Recognizing a Strand Edge on an SprT-like Protein

A tyrosine projects from the end of a β-strand in the target, an SprT-like domain-containing protein from Comamonadaceae. Beside the strand runs a helix bearing arginine, lysine and methionine side chains. The binder is a 93-residue miniprotein. All structures here are models, and every effect on binding is a prediction drawn from them, not a measurement.

Target: MLKMRVYPEAWRGKKHLYVDVRVFRDRKAMHRDIKSGHFGPANNCHGQCSGIAHYDKRGKLTGKFAIMWLNAEDLRAKPAEIVAHESIHAAMRHMKNKSVDLSDMAGEEALCYCAGSMTQQINDRLYRAKVFA

Starting binder: GLEEKYREFAREYERIKREIEENKDDPERVEELRKEAIRIIKEIMRLLDERGHEMSYSLRNRTEDLLEAFGRLVAINAPEEDKDGYSVAVNYH

Computed backbone of the complex, before any changes:
Amino acid sequence: MLKMRVYPEAWRGKKHLYVDVRVFRDRKAMHRDIKSGHFGPANNCHGQCSGIAHYDKRGKLTGKFAIMWLNAEDLRAKPAEIVAHESIHAAMRHMKNKSVDLSDMAGEEALCYCAGSMTQQINDRLYRAKVFA
Amino acid sequence: GLEEKYREFAREYERIKREIEENKDDPERVEELRKEAIRIIKEIMRLLDERGHEMSYSLRNRTEDLLEAFGRLVAINAPEEDKDGYSVAVNYH
Repeated sequence: MLKMRVYPEAWRGKKHLYVDVRVFRDRKAMHRDIKSGHFGPANNCHGQCSGIAHYDKRGKLTGKFAIMWLNAEDLRAKPAEIVAHESIHAAMRHMKNKSVDLSDMAGEEALCYCAGSMTQQINDRLYRAKVFA
Repeated sequence: GLEEKYREFAREYERIKREIEENKDDPERVEELRKEAIRIIKEIMRLLDERGHEMSYSLRNRTEDLLEAFGRLVAINAPEEDKDGYSVAVNYH
């Protein structure tokens, strides 16, 4: 299993908010982790993103706002589609958390930068880890 | 209906919150109430996953807000040795 954090505002130099990304060898291992964490039934998905609210002991909302599950087997078949799909889910959760107005052009642009940046961060790490080899 | 299920969950939240405050010096009772809240969290998450598509936007948002309130309540009332915090989730597919 490969683990990484990706940051929706890294394009602006900010890393206090993040997605927990987990990459498994195959779909079966990925689905076992989803089920063991009680993140709902595995639906034969090729990837999954769950928006989360994580609270520390003091009740403060932490910077982890999503978990993303990927697997190398499906990534080799559809690398761009899967990573982009899940990154857009994470970006949409981030926009909701920040109350961004997506009907406004600045809001739409913010969504695009966040989704694109997270897609790049994930792909860079997958290439360095030889997932696509 | 789904609105009534939301109202039942909202009443349970207020009851559990109140009873935890009233029993704050009884760790065993607080832990029982906390576990009850966790069971309700799982029920709300299942409801959102299975029937969320039947909810109005307003009801869905209120139900998600209630889920997050439960999550915070569980996190702040964890035993002193438990430092991991607590997460609630909404799935995307």

At the outset, binder Y86, V88, V90 and Y92 pair through their backbones with target Y55, A53, G51 and C49. The binder's third helix lies alongside, resting R72 and A75 on target Y55 and forming salt bridges from E64 and E68 to target K96 and R93. Each round applies replacements to the baseline, the best design so far.

1. N61D acidifies a position on the binder's third helix where asparagine only grazes target K96. The modeled interface is plausibly as stable as before, and the baseline stands. D61 forms a salt bridge with that lysine, but an exposed ion pair may barely repay the water it displaces.

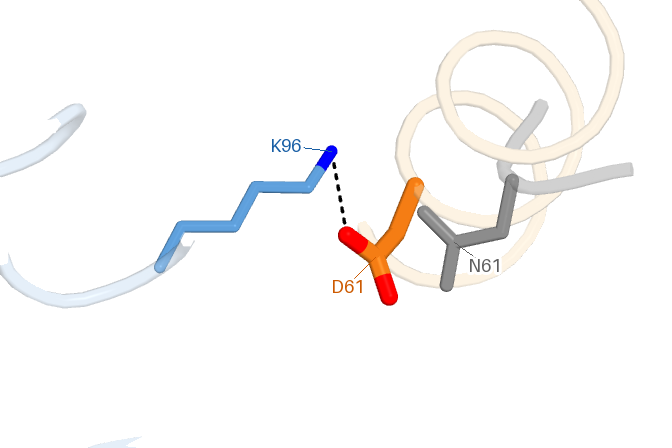
N61D beside target K96, with the old side chain gray, the new one orange and target residues blue. In every panel, a dashed line is a polar contact in that particular model; the text counts only contacts that most of the models share.

2. I76Q, G85V and Y86L come together. Binder I76 brushes target K57 through G59, G85 brushes target H54 through D56, and Y86 pairs with the backbone of target Y55. Against the baseline, the variant is predicted to bind far more weakly. No reliable pose emerges, and this round cannot apportion the loss among the replacements.

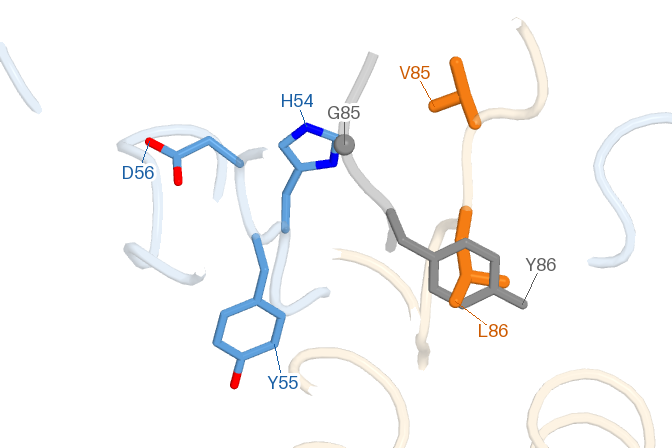
G85V and Y86L near target H54, Y55 and D56, with the variant laid onto the earlier design's pose.

3. E68K reverses a binder charge that pairs with target R93 while packing on A53, and A89V enlarges a strand residue touching target F39. The binder's computed hold is essentially unchanged, and neither is kept. Both packing contacts persist. K68 sits near the like charge of target R93 but hydrogen-bonds to target N97, while binder E64 takes up the arginine, which may offset the reversal.

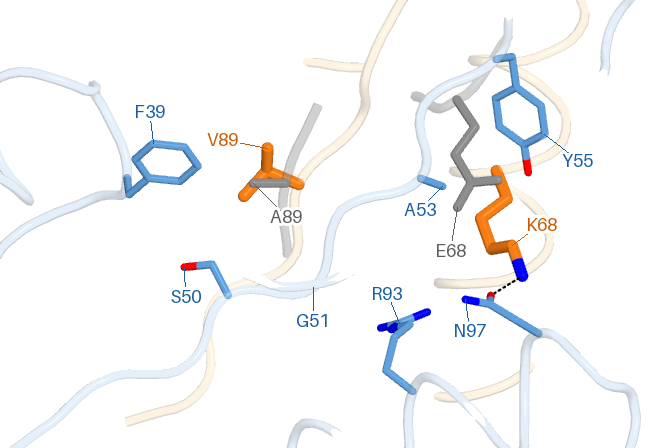
E68K and A89V among target F39, A53, Y55, R93 and N97.

4. R72D replaces a binder arginine that packs on target Y55 and G59 and hydrogen-bonds to the G59 backbone. The variant is expected to bind far worse, and the model cannot place it with confidence. Aspartate may be too short to cover the tyrosine ring, and it also favors helices poorly.

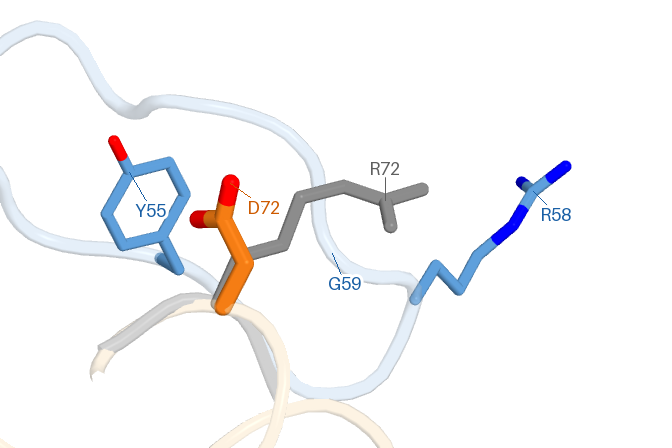
R72D near target Y55, R58 and G59, with the variant laid onto the earlier design's pose.

5. A75V, D84N and V88A alter the binder's helix, loop and strand. A75 packs on target Y55, D84 has a backbone hydrogen bond to target H54, and V88 pairs with target A53. According to the prediction, the set makes the binder much worse at holding the target. With no dependable pose, the individual effects cannot be read.

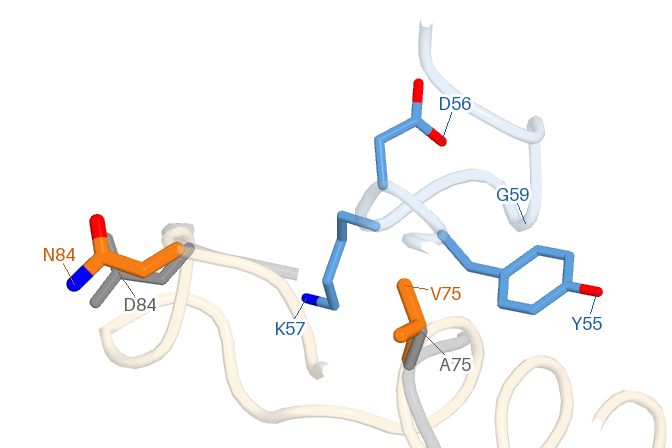
A75V and D84N near target Y55, D56 and K57, with the variant laid onto the earlier design's pose.

6. V88A now appears alone, trimming the binder residue paired with target A53. The mutant should bind far less avidly than the baseline, and again no convincing complex forms. This replacement could thus account for the previous round. Alanine has the same backbone groups, so the likely loss is valine's branched side chain, which favors an extended strand.

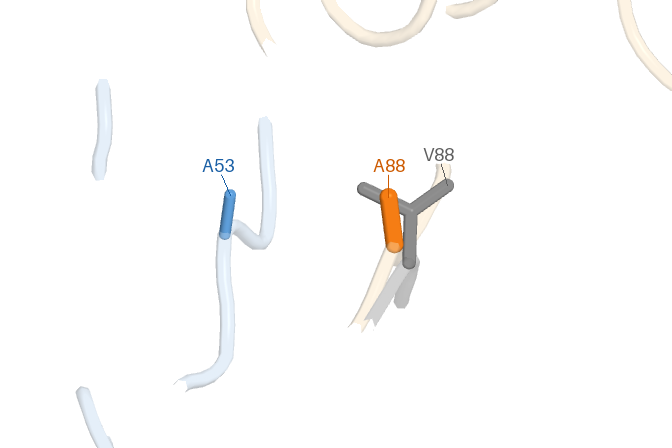
V88A opposite target A53.

7. M45Q, V88Y and N91F are combined. Binder M45 skims target H38, V88 pairs with target A53, and N91 hydrogen-bonds to target Q48, S50 and the F39 backbone. The predicted interface is plausibly less stable. Q45 makes no lasting contact, F91 trades its hydrogen bonds for packing on target F39, and Y88 packs on target A53 and Y55. Binder E68 leaves target A53 and R72 leaves target G59, suggesting that the added bulk displaces the helix.

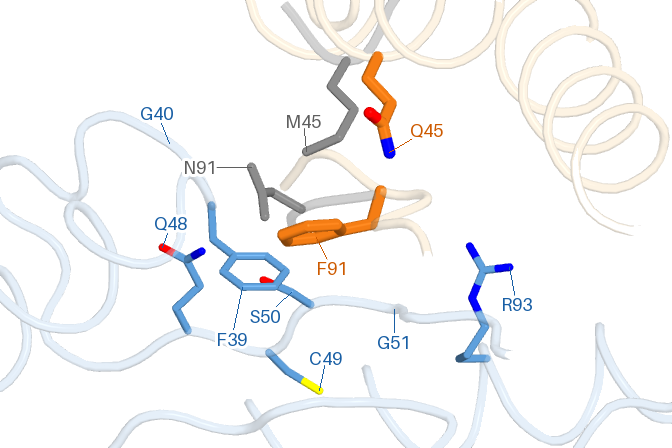
N91F and M45Q, with target F39, Q48 and S50 among the residues drawn.

8. Y86R changes the binder residue whose backbone pairs with target Y55. In the model, the variant binds more weakly than the baseline. The pairing survives, although binder R72 loses its hydrogen bond to target G59. The tyrosine ring may help position the binder's strand against its own helix.

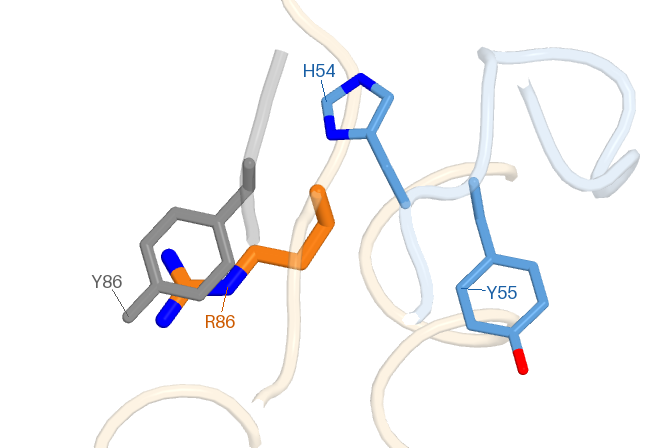
Y86R beside target H54 and Y55.

9. Y86P and S87P put prolines into the binder strand, where Y86 pairs with target Y55 and S87 hydrogen-bonds to target H54. The predicted hold is weaker. Both interactions vanish, leaving P86 just touching target A53 and P87 packed on target I52 and H54. Proline lacks the amide hydrogen used in strand pairing, a probable cost at position 86.

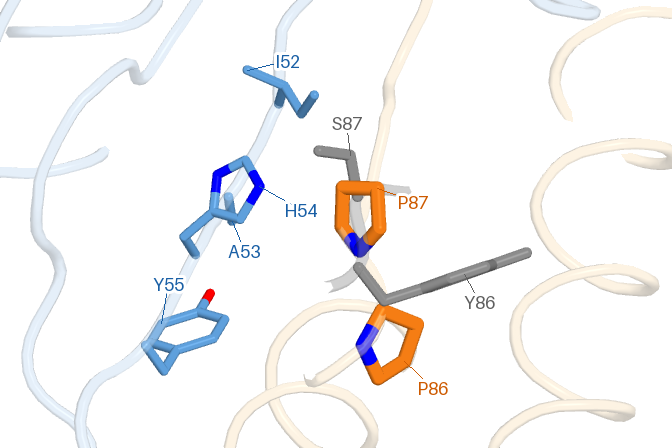
Y86P and S87P along target I52 through Y55.

10. Y86L returns on its own, opposite the backbone of target Y55. The variant is computed to bind far worse and finds no settled pose, so this replacement could explain round 2. Hydrophobicity alone seems an inadequate substitute for tyrosine, though the contacts do not reveal why leucine fares worse than arginine.

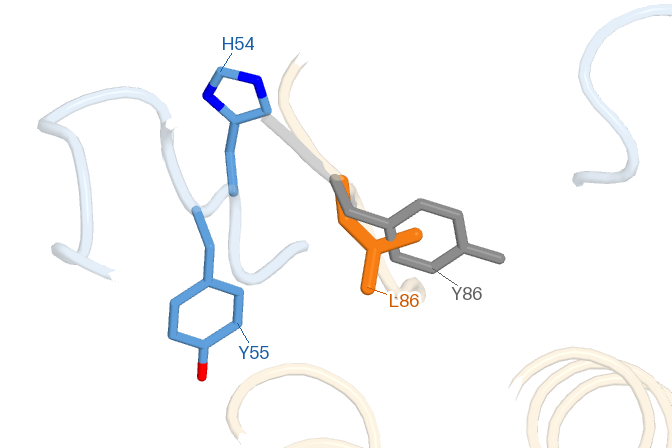
Y86L beside target H54 and Y55.

11. A75H and A78Y enlarge two binder alanines. A75 packs on target Y55, while A78 packs on target K57 and hydrogen-bonds to it through the backbone. By prediction, the pair makes the binder much worse at holding the target. No trustworthy pose results. Crowding by either ring is a reasonable but untested explanation.

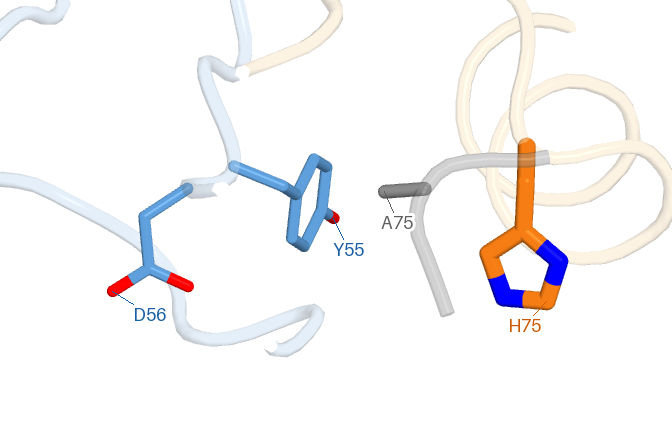
A75H near target Y55 and D56.

12. V88Q places a longer, polar side chain on the binder residue paired with target A53. The mutant should bind less avidly than the baseline. The backbone pairing holds and some peripheral contacts appear, but binder E68 leaves target A53 and R72 leaves target G59. As with tyrosine here, the helix appears to sit differently without the compact valine.

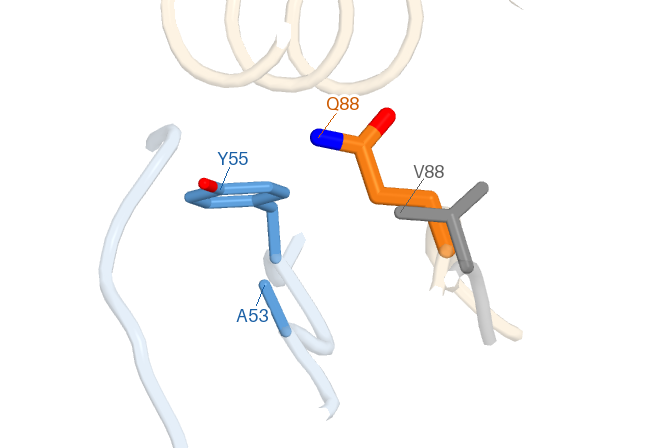
V88Q near target A53 and Y55.

13. G71I, G85W and A89E enlarge small binder residues. G71 lightly touches target Y55, G85 skirts target H54 through D56, and A89 packs on target F39. The computed interface is plausibly far less stable, with no well-defined pose. Added bulk or a charge beside the phenylalanine could be responsible, and the round does not distinguish them.

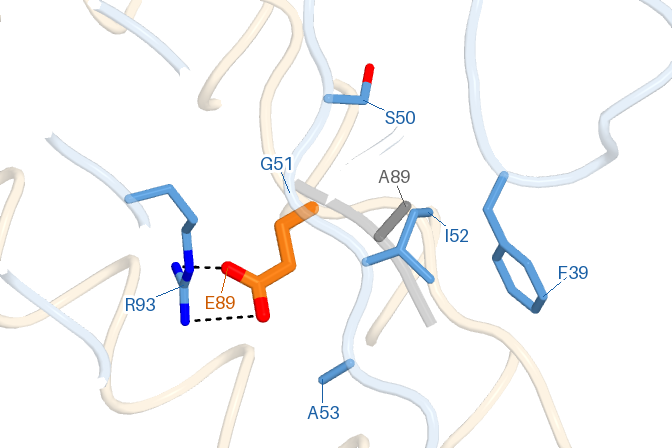
A89E near target F39, S50, G51 and I52.

14. E81G removes a binder loop side chain that has no sustained contact with the target. The variant is predicted to bind more tightly, and it becomes the baseline. G81 makes no steady contact either, yet binder D65 gains a salt bridge with target K96 and Y92 packs on target G51. The effect seems indirect, perhaps because a more flexible loop lets helix and strand settle together.

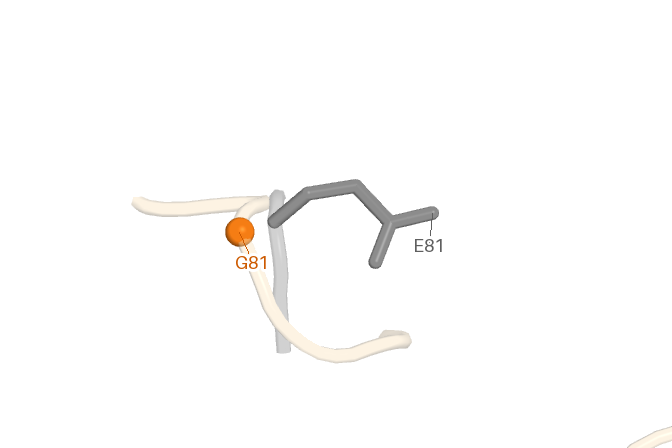
E81G, with the earlier binder laid onto the variant's pose and no target residue near enough to draw.

15. E64D shortens the binder glutamate that forms a salt bridge with target K96. The modeled hold is much weaker. D64 no longer engages the target, and binder N91 and Y92 lose hydrogen bonds to the backbones of target F39 and C49. Since the charge is unchanged, reach probably matters here.

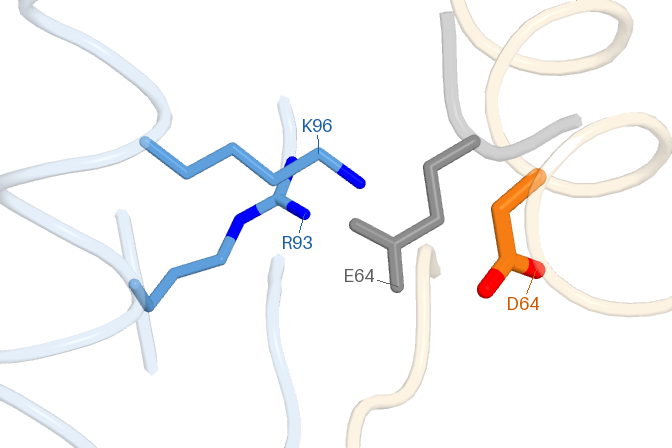
E64D near target R93 and K96.

16. M45Q, N61W and A89G are made together. In this baseline, binder M45 has no steady contact, N61 grazes target K96, and A89 packs on target F39. The variant is expected to bind better, and all three carry forward. W61 packs on target M95, K96 and L102, and binder Y57 now packs on target M92. Q45 stays clear, G89 only brushes the target, and binder E64 trades its salt bridge with target K96 for packing. Burying nonpolar surface under tryptophan is an attractive explanation, although no variant isolates it.

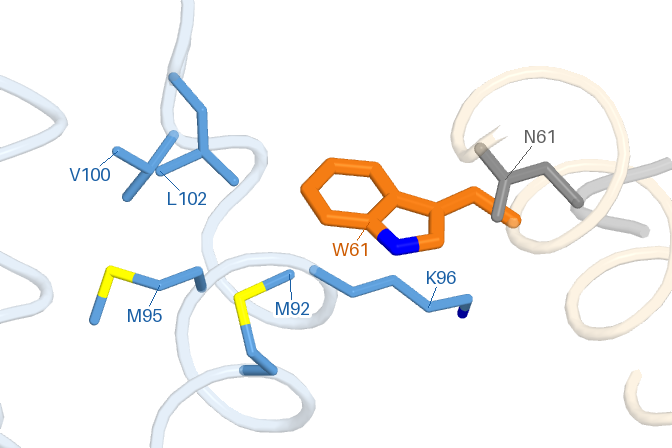
N61W among target M92, M95, K96, V100 and L102.

17. G89N restores a side chain where the binder's glycine passes lightly by target F39, G51 and I52. The prediction makes the binder worse at holding the target. N89 packs on target F39, but binder W61 loses target M95 and L102, and Y57 loses target M92. The local gain may shift the binder enough to loosen the distant hydrophobic patch.

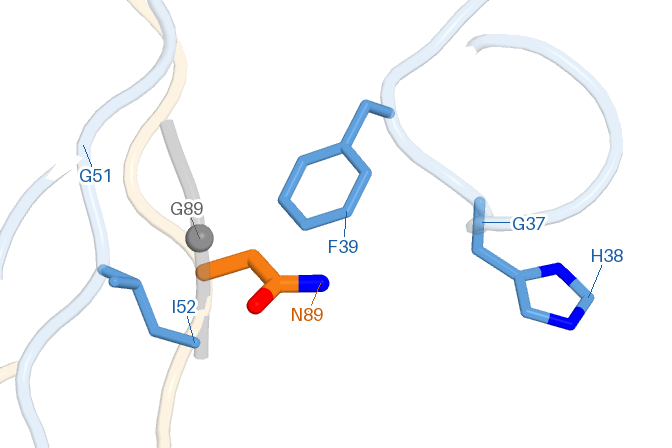
G89N near target H38, F39, G51 and I52.

18. V88W puts the largest side chain on the binder residue paired with target A53. The mutant should bind far less avidly than the baseline. W88 keeps the pairing and packs on that alanine, but binder R72 loses target G59 and E68 loses a salt bridge with target K64. The ring probably disturbs the seating of the helix, as other long side chains here seem to do.

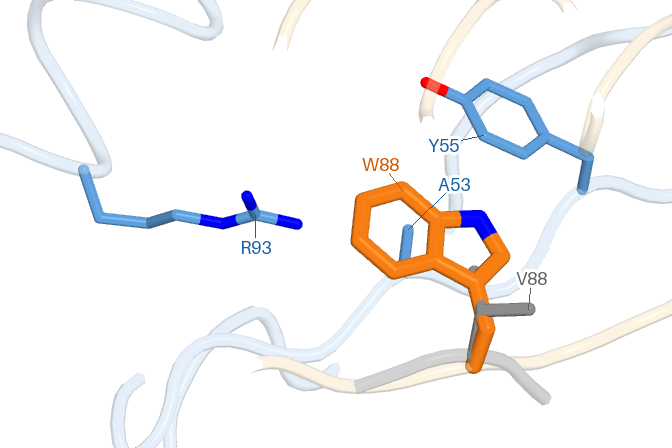
V88W among target A53, Y55 and R93.

19. H53P changes a residue in the binder's second helix with no regular target contact, and R72E replaces the arginine lying on target Y55 and G59. The predicted interface is plausibly more stable, and both are kept. P53 stays off the target. E72 retains packing on target Y55 without the G59 contacts, and binder E68 loses its salt bridge with target K64. Glutamate may preserve the reach that aspartate lacked in round 4 while suiting a lysine- and arginine-rich surface. However, the baseline has changed since then, and the proline's share is unknown.

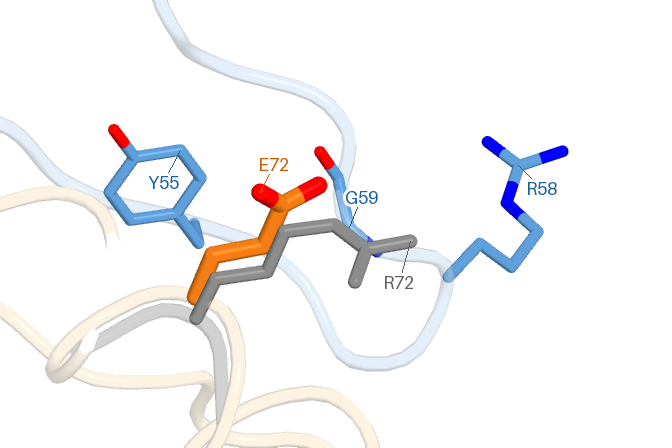
R72E near target Y55, R58 and G59.

The best design is the round 19 variant, carrying M45Q, H53P, N61W, R72E, E81G and A89G. It is predicted to bind far better than the starting binder, with a confidently modeled interface.

Final binder: GLEEKYREFAREYERIKREIEENKDDPERVEELRKEAIRIIKEIQRLLDERGPEMSYSLRWRTEDLLEAFGELVAINAPEGDKDGYSVGVNYH

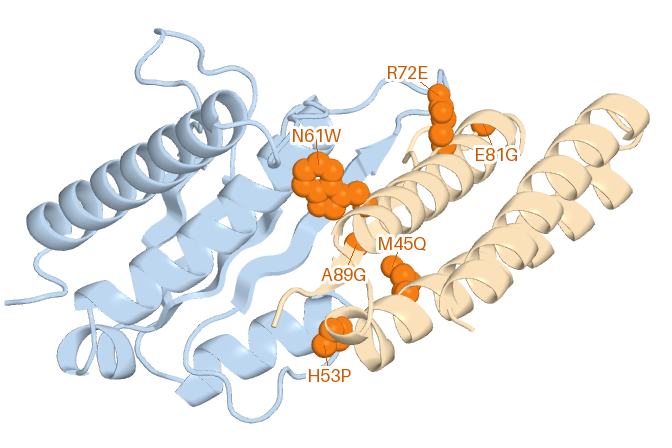
The final complex, with the target pale blue, the binder pale orange and the side chains that differ from the start as orange spheres.

The predictions favor, first, a binder strand paired with the target's edge from C49 to Y55. They prefer tyrosine at binder position 86 and compact, branched valine at 88, even though the pairing itself uses backbone atoms. Polar S87 and N91 supply hydrogen bonds to target H54, S50 and F39, while binder Y92 packs against target C49 through G51, H89 and R93.

On the binder helix, the favored design covers target Y55 with E68, E72 and a small alanine at 75. Acidic E64, D65 and E68 meet target R93 and K96, with glutamate's length preferred at 64 and the charge at 68 apparently more negotiable. Aromatic Y57 and W61 cover the nonpolar surface of target M92, M95 and L102. Away from the direct contacts, glycine is favored at binder position 81, and at 89 it does better than asparagine.

The models disfavor aspartate at binder positions 64 and 72, prolines in the pairing strand, and every substitute tried at 86 or 88. Enlarging the small residues near target Y55 and K57 also looks risky, though it is tested only in combinations. Across the site, a new local contact tends not to pay when the binder's helix loses contacts elsewhere.